# Fitting a helical minibinder to an HP0268 family nuclease

A glutamate lies among aromatic and aliphatic side chains on the β-sheet of an HP0268 family nuclease from Helicobacter anatolicus. This face was the site for an 80-residue minibinder. All structures here were computed, and the effect of each substitution was judged from a predicted interface rather than measured.

Target sequence: MELKLAKIDHNVESNTITLEEIIKAAQSEKFFYFAQENKEKDLQKVMQNFIDKNRFAKLSKVSYGLDEKDFVYELHII

Starting binder: SKLLRFMRIQRKLMRIFKEYKKRFEKLKKKGMSEKELEKLLKELRRDVKKLIKEEKASPEEEKHLMEHLEEFMEYLRRMA

Predicted structure:
Amino acid sequence: MELKLAKIDHNVESNTITLEEIIKAAQSEKFFYFAQENKEKDLQKVMQNFIDKNRFAKLSKVSYGLDEKDFVYELHII
Amino acid sequence: SKLLRFMRIQRKLMRIFKEYKKRFEKLKKKGMSEKELEKLLKELRRDVKKLIKEEKASPEEEKHLMEHLEEFMEYLRRMA
């Protein structure tokens, strides 16, 4: 499973990240920001992986512009 | 940008949650009473509301932070 990271800097192409890389990065408390073109179902599966391990995990949509259609996914792991 | 400001606020929220998770785990090891749990959650809510006020969070930012708070409190109750 590959996911697209959010484009934080509008001049930089967004990168992809694998589930294995997310799990490795989230060994400590972490926020991840994913692009809106990802399937929400896929992100929910990522979140469930942490919930299954008794971690706090919360997936949210975060709007950052005047138009609510422009959003990123935020995954918060503790 | 708006997103970068939001991310900064969220990092401050993360520090609060990390601190309270540590306090929770210590209390749980000692045999935390329901009264102690509710006191911890009351203090957590107070600290998050203080963050909202100090950052002058917009209504949308406040809503998002309060949603995180409610879900984290529910997580702590489940883990108690």
């Amino acid at each position: 499973m590959e996911l697209k990271l959010a484009k934080i800097d509008h001049n930089v192409e967004s990168n992809t990240i694998t589930l294995e890389e997310i799990i490795k990065a989230a060994q400590s408390e972490k926020f991840f920001y994913f692009a809106q073109e990802n399937k929400e179902k896929d992100l929910q599966k990522v979140m469930q992986n942490f919930i299954d391990k008794n971690r706090f995990a919360k997936l949210s949509k975060v709007s950052y512009g005047l138009d609510e259609k422009d959003f990123v996914y935020e995954l918060h792991i503790i | 940008s708006k997103l970068l400001r939001f991310m900064r606020i969220q990092r401050k929220l993360m520090r609060i949650f990390k601190e309270y998770k540590k306090r929770f785990e210590k209390l749980k090891k000692k045999g935390m009473s329901e009264k102690e749990l509710e006191k911890l959650l009351k203090e957590l809510r107070r600290d998050v509301k203080k963050l909202i006020k100090e950052e002058k969070a917009s209504p949308e930012e406040e809503k998002h932070l309060m949603e995180h708070l409610e879900e984290f409190m529910e997580y702590l109750r489940r883990m108690a």

The binder laid helices 1 and 3 across the sheet, with its Gln10, His64 and His68 hydrogen-bonded to that glutamate, target Glu74. Each variant carried one binder substitution and was compared with the reference, the best design up to that point.

Variant 1. Gln10Leu gave a predicted loss. In helix 1, the glutamine had packed against target Phe31 and hydrogen-bonded to target Glu74. Leucine cannot make that bond, which may explain the result, but the variant had no reliable pose from which to read new contacts.

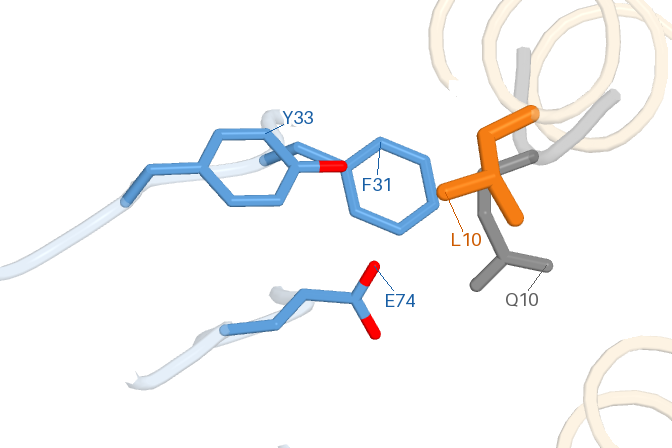
Gln10Leu near target Phe31, Tyr33 and Glu74, with the old side chain gray, the new one orange and target residues blue. The close-ups each come from a single predicted structure, whose polar contacts are dashed; the text goes by what most predictions agree on, which may be fewer bonds.

Variant 2. Phe6His brought a predicted gain and became the reference. The helix 1 phenylalanine had only packed against target Val62, whereas histidine kept that contact and added a hydrogen bond to target Glu74. A ring that can donate a hydrogen bond probably suited this boundary between nonpolar and charged surface.

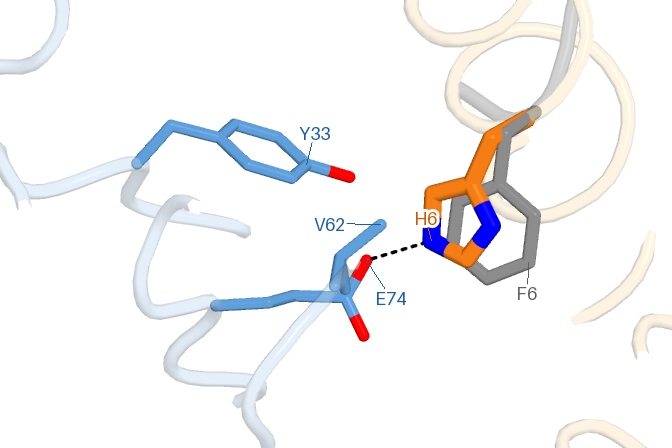
Phe6His with target Tyr33, Val62 and Glu74.

Variant 3. Tyr75Leu caused a large predicted loss. From helix 3, the tyrosine had hydrogen-bonded to the backbone of target Asn54 and rested against target Arg55 and Phe56. Leucine touched target Ile78 instead, and binder Gln10 lost its hold on target Glu74. The shorter, nonpolar side chain apparently could not anchor this end of the helix.

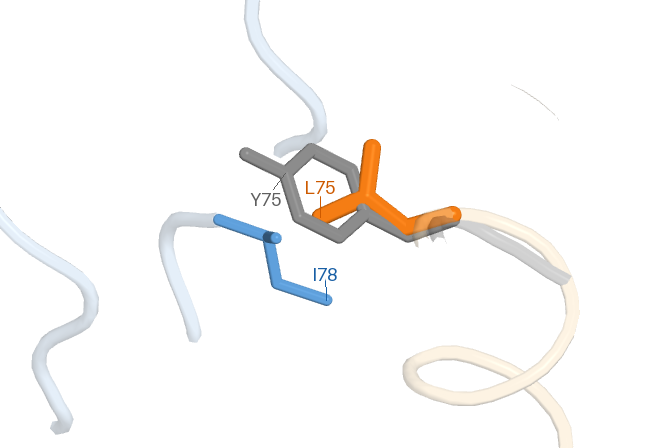
Tyr75Leu with target Ile78, the old binder laid onto the new pose.

Variant 4. With Tyr75Met, the predicted loss was again large. Methionine retained the contact with target Phe56, but neither the Arg55 contact nor the bond to the Asn54 backbone. Flexible hydrophobic length seemed a poor replacement for a ring tipped with a hydroxyl.

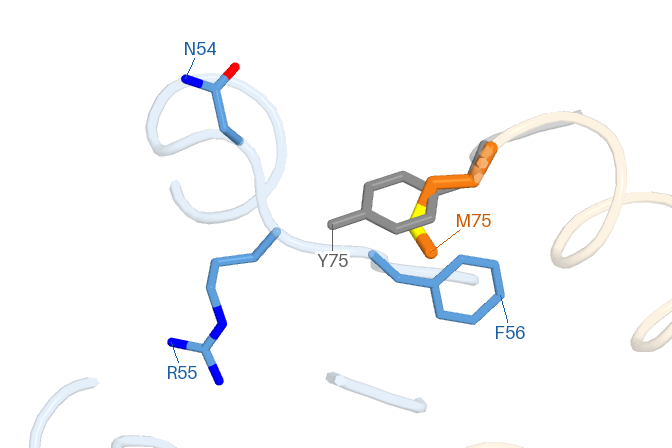
Tyr75Met with target Asn54, Arg55 and Phe56.

Variant 5. Leu4Val left the prediction essentially unchanged, so it was not kept. Near the start of helix 1, leucine had only grazed target Ile8 in the reference, and valine made no consistent contact. There was probably little to lose.

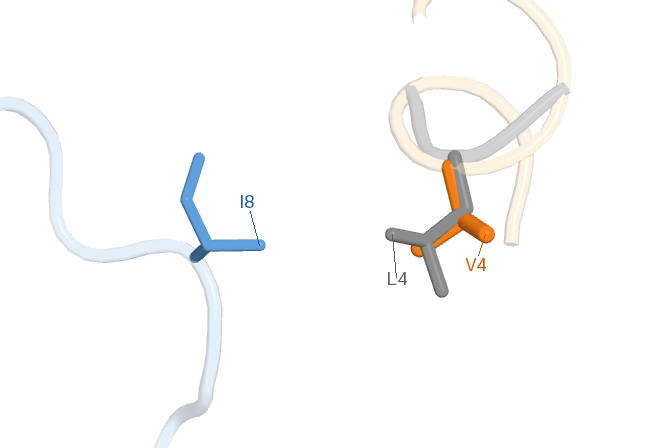
Leu4Val with target Ile8.

Variant 6. Phe72Ile made no appreciable difference to the prediction. Both side chains packed from helix 3 against target Phe56 and Ile78, suggesting that this patch needed hydrophobic bulk but not necessarily a ring. Binder His64 and His68 lost their bonds to target Glu74 while packing increased elsewhere. The reference kept Phe72.

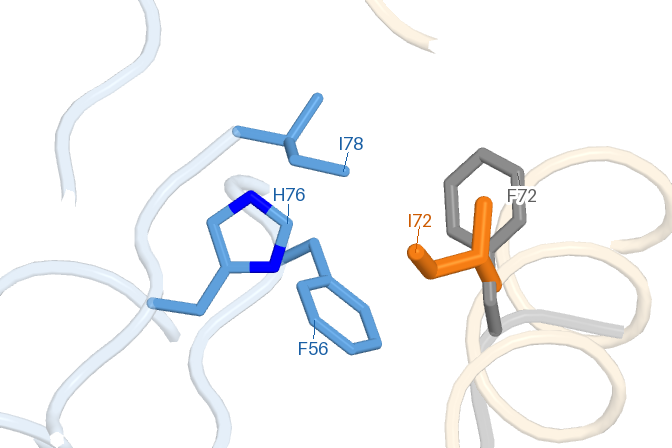
Phe72Ile with target Phe56, His76 and Ile78.

Variant 7. Lys2Ala was predicted to be neutral and was set aside. The lysine at the tip of helix 1 had leaned on Tyr64 in a target loop, which alanine scarcely reached. That peripheral contact appeared to contribute little.

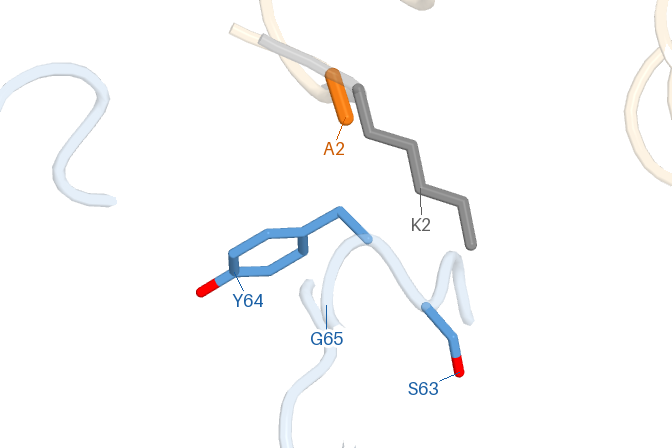
Lys2Ala with target Ser63, Tyr64 and Gly65.

Variant 8. A predicted loss followed Lys21Glu. The helix 1 lysine had sat near the like charge of target Arg55, so reversing its charge might have looked helpful. However, it had also packed against target Ile78 and hydrogen-bonded to its backbone. Glutamate, shorter and unable to donate that bond, made only glancing contact with Ile78, which probably accounted for the cost.

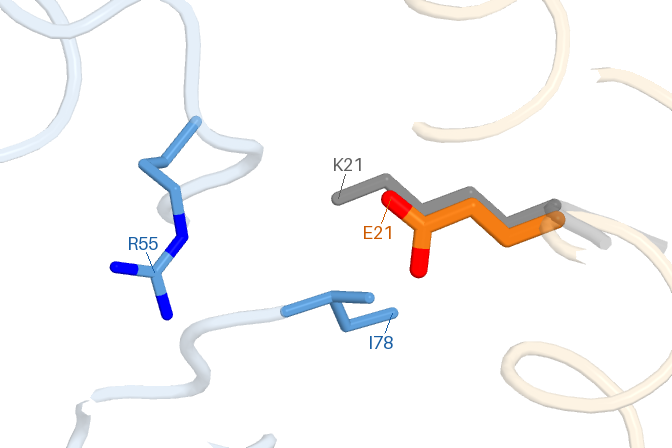
Lys21Glu with target Arg55 and Ile78.

Variant 9. Glu60Gln produced neither a predicted gain nor a loss, and the reference stood. This helix 3 glutamate had just brushed target Ser63, and glutamine had no steady partner. Its charge seemed unimportant at the margin of the site.

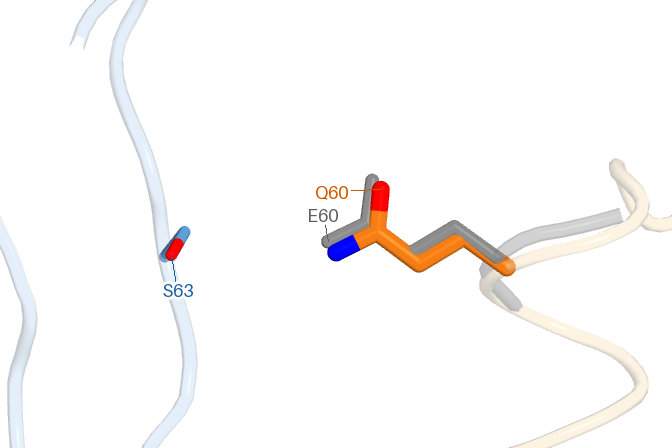
Glu60Gln with target Ser63.

Variant 10. Lys2Gln came out level with the reference in the prediction and was not adopted. Glutamine packed on target Tyr64 as lysine had. Together with the alanine variant, this suggested that position 2 needed neither charge nor length.

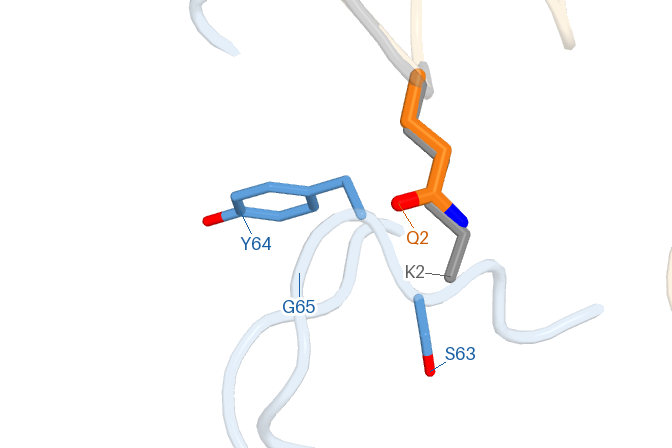
Lys2Gln with target Ser63, Tyr64 and Gly65.

Variant 11. Glu71Leu led to a predicted loss. The helix 3 glutamate had packed against target Phe56 and Lys58 and formed a salt bridge with the lysine. Leucine kept Phe56 and reached target Ile78 but gave up Lys58, and several helix 1 contacts changed too. The new hydrophobic contact apparently did not repay the lost charge pair.

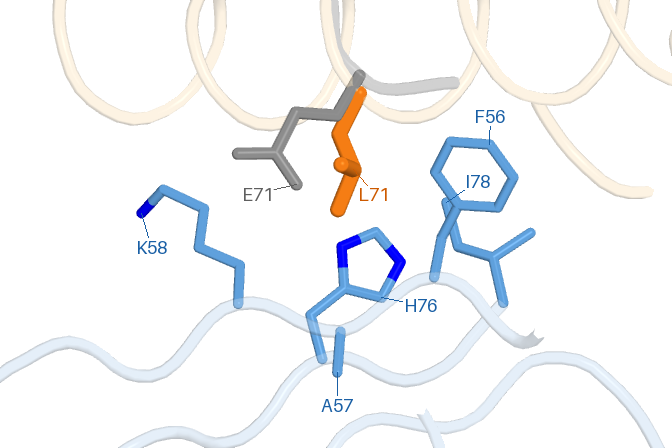
Glu71Leu with target Phe56, Ala57, Lys58, His76 and Ile78, the old binder laid onto the new pose.

Variant 12. The prediction held steady with Met79Gln, which was not carried forward. At the end of helix 3, methionine had lain against target Asn54, whereas glutamine hardly met it. That packing seemed dispensable.

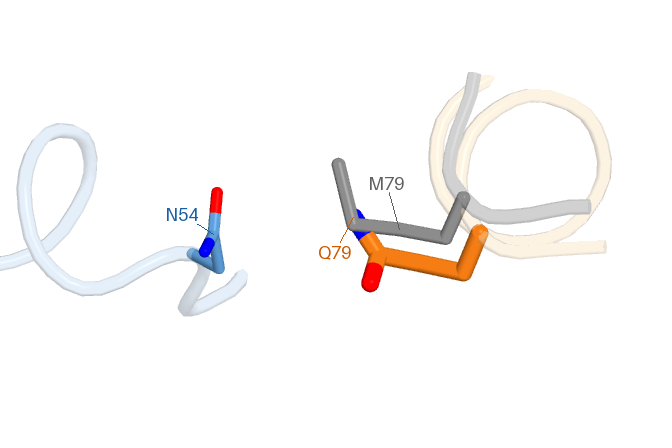
Met79Gln with target Asn54.

Variant 13. Glu67Ile had no clear predicted effect, leaving the reference in place. Both side chains merely skimmed target Lys58 from helix 3. As in variant 6, binder His64 and His68 lost their bonds to target Glu74, hinting that these bonds were not essential.

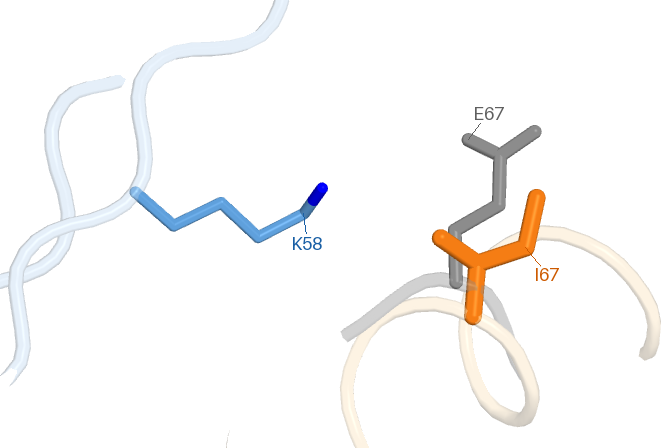
Glu67Ile with target Lys58.

Variant 14. His68Arg was a draw in the prediction and was not retained. The helix 3 histidine had packed on target Lys58 and His76 and hydrogen-bonded to Glu74 and His76. Arginine traded the Glu74 bond for one to target Ser60 and added packing on Phe56, while binder Gln10 lost contact with Glu74. These changes may have offset one another.

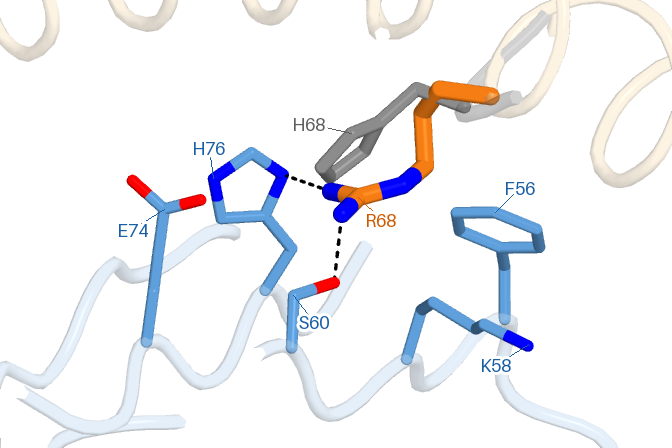
His68Arg with target Phe56, Lys58, Ser60, Glu74 and His76.

Variant 15. Glu71Asp yielded a predicted gain and joined His6 in the new reference. Aspartate preserved the salt bridge to target Lys58 and the packing on Phe56 and Lys58, so the contacts did not explain the improvement. One possibility is that the shorter side chain held the same charge in place with less flexibility.

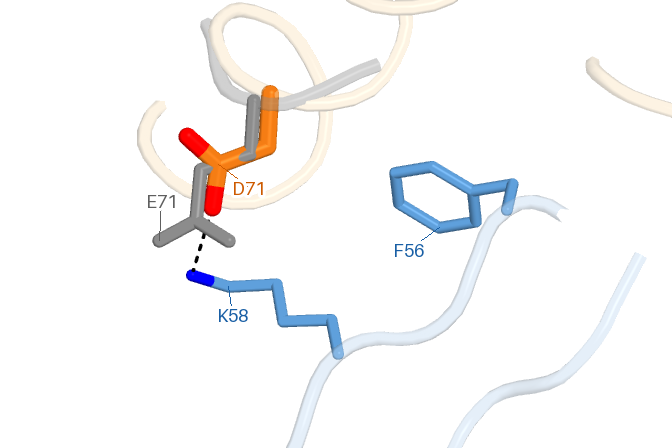
Glu71Asp with target Phe56 and Lys58.

Variant 16. Met14Val resulted in a predicted loss. From the middle of helix 1, methionine had spread over target Glu29, Lys30 and Phe31. Valine kept Glu29 and Phe31 and exchanged Lys30 for His76. Being short and β-branched, it may have filled the space less well and suited the helix less.

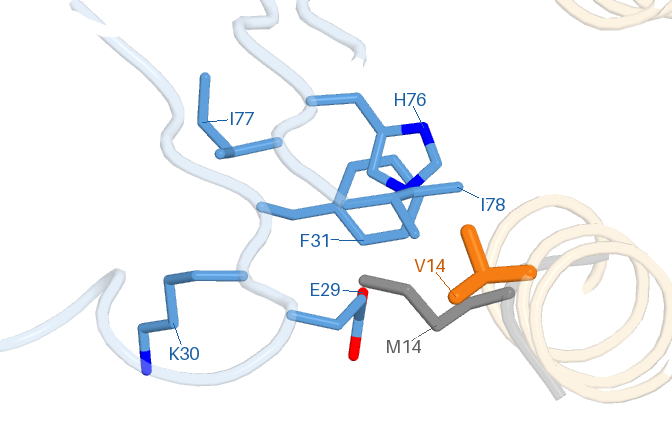
Met14Val with target Glu29, Lys30, Phe31, His76, Ile77 and Ile78.

Variant 17. For His68Ile the outcome was a predicted gain, and the reference took it up. Isoleucine gave up the histidine's hydrogen bonds to target Glu74 and His76 and packed only on Lys58. Meanwhile, binder Gln10 switched its bond from Glu74 to His76, binder Arg11 met target Phe31, and binder Met14 reached target Ile78. The benefit may have come from helix 1 settling differently once the histidine was gone.

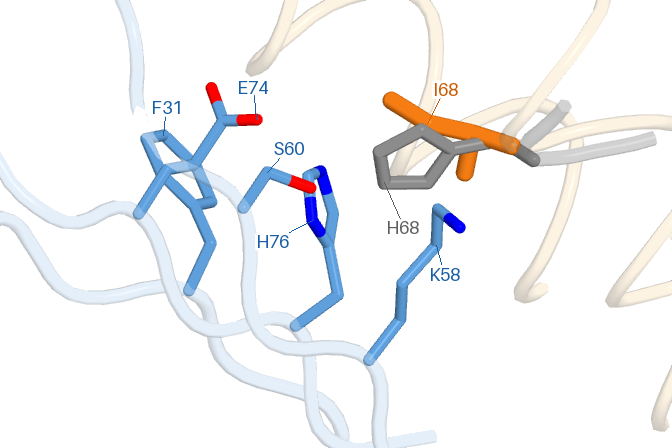
His68Ile with target Phe31, Lys58, Ser60, Glu74 and His76.

Variant 18. Tyr75Val incurred a large predicted loss. Valine touched target Phe56 and Ile78 but lost the tyrosine's contacts with Asn54 and Arg55, including the backbone hydrogen bond. The pose shifted, and binder Gln10 parted from target Glu74 and His76. Like leucine and methionine, valine lacked both ring and hydroxyl, so these variants could not show which mattered more.

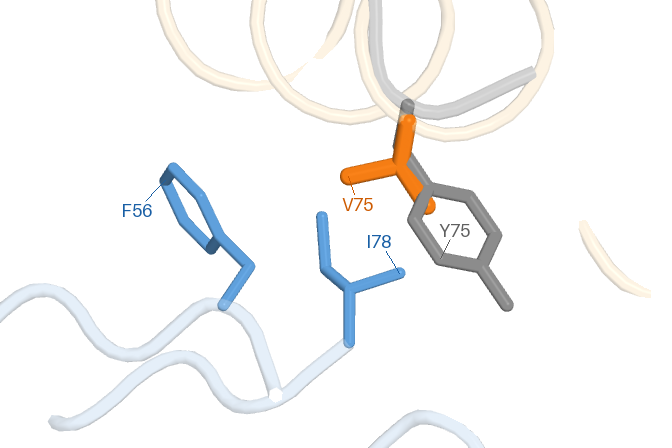
Tyr75Val with target Phe56 and Ile78, the old binder laid onto the new pose.

The best design was variant 17, carrying Phe6His/His68Ile/Glu71Asp. It showed a large predicted gain over the start and had a confidently modelled interface.

Final binder: SKLLRHMRIQRKLMRIFKEYKKRFEKLKKKGMSEKELEKLLKELRRDVKKLIKEEKASPEEEKHLMEILEDFMEYLRRMA

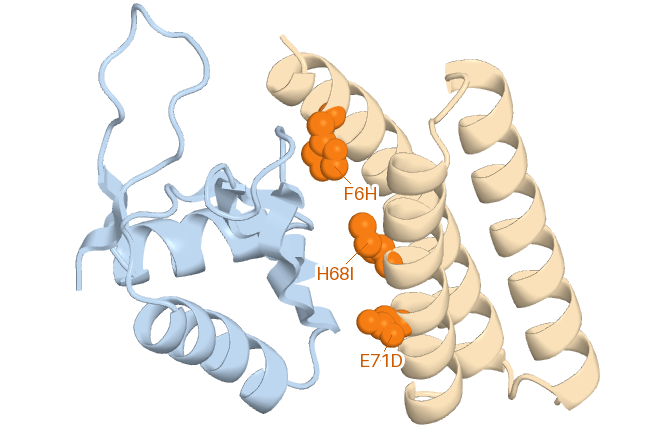
The final complex, with the target pale blue, the binder pale orange and the Phe6His/His68Ile/Glu71Asp side chains as orange spheres.

On helix 1, the predictions favored hydrogen-bonding side chains facing the target's Glu74 and His76: histidine at binder position 6, which finally bonded to target Tyr33 and Glu74, and glutamine at 10. They also favored a long methionine at 14 over target Phe31, and lysine at 21, which ended up against target Ile78 and in a salt bridge with Glu29.

On helix 3, they favored tyrosine at binder position 75 against target Asn54, Arg55 and Phe56, an acid at 71 for target Lys58, preferably aspartate, and isoleucine at 68. Either phenylalanine or isoleucine at 72 served to cover target Phe56 and Ile78. Binder positions 2, 4, 60, 67 and 79 tolerated the changes tried. The predictions argued most strongly against an aliphatic residue at 75, and also against leucine at 10 or 71, valine at 14 and glutamate at 21.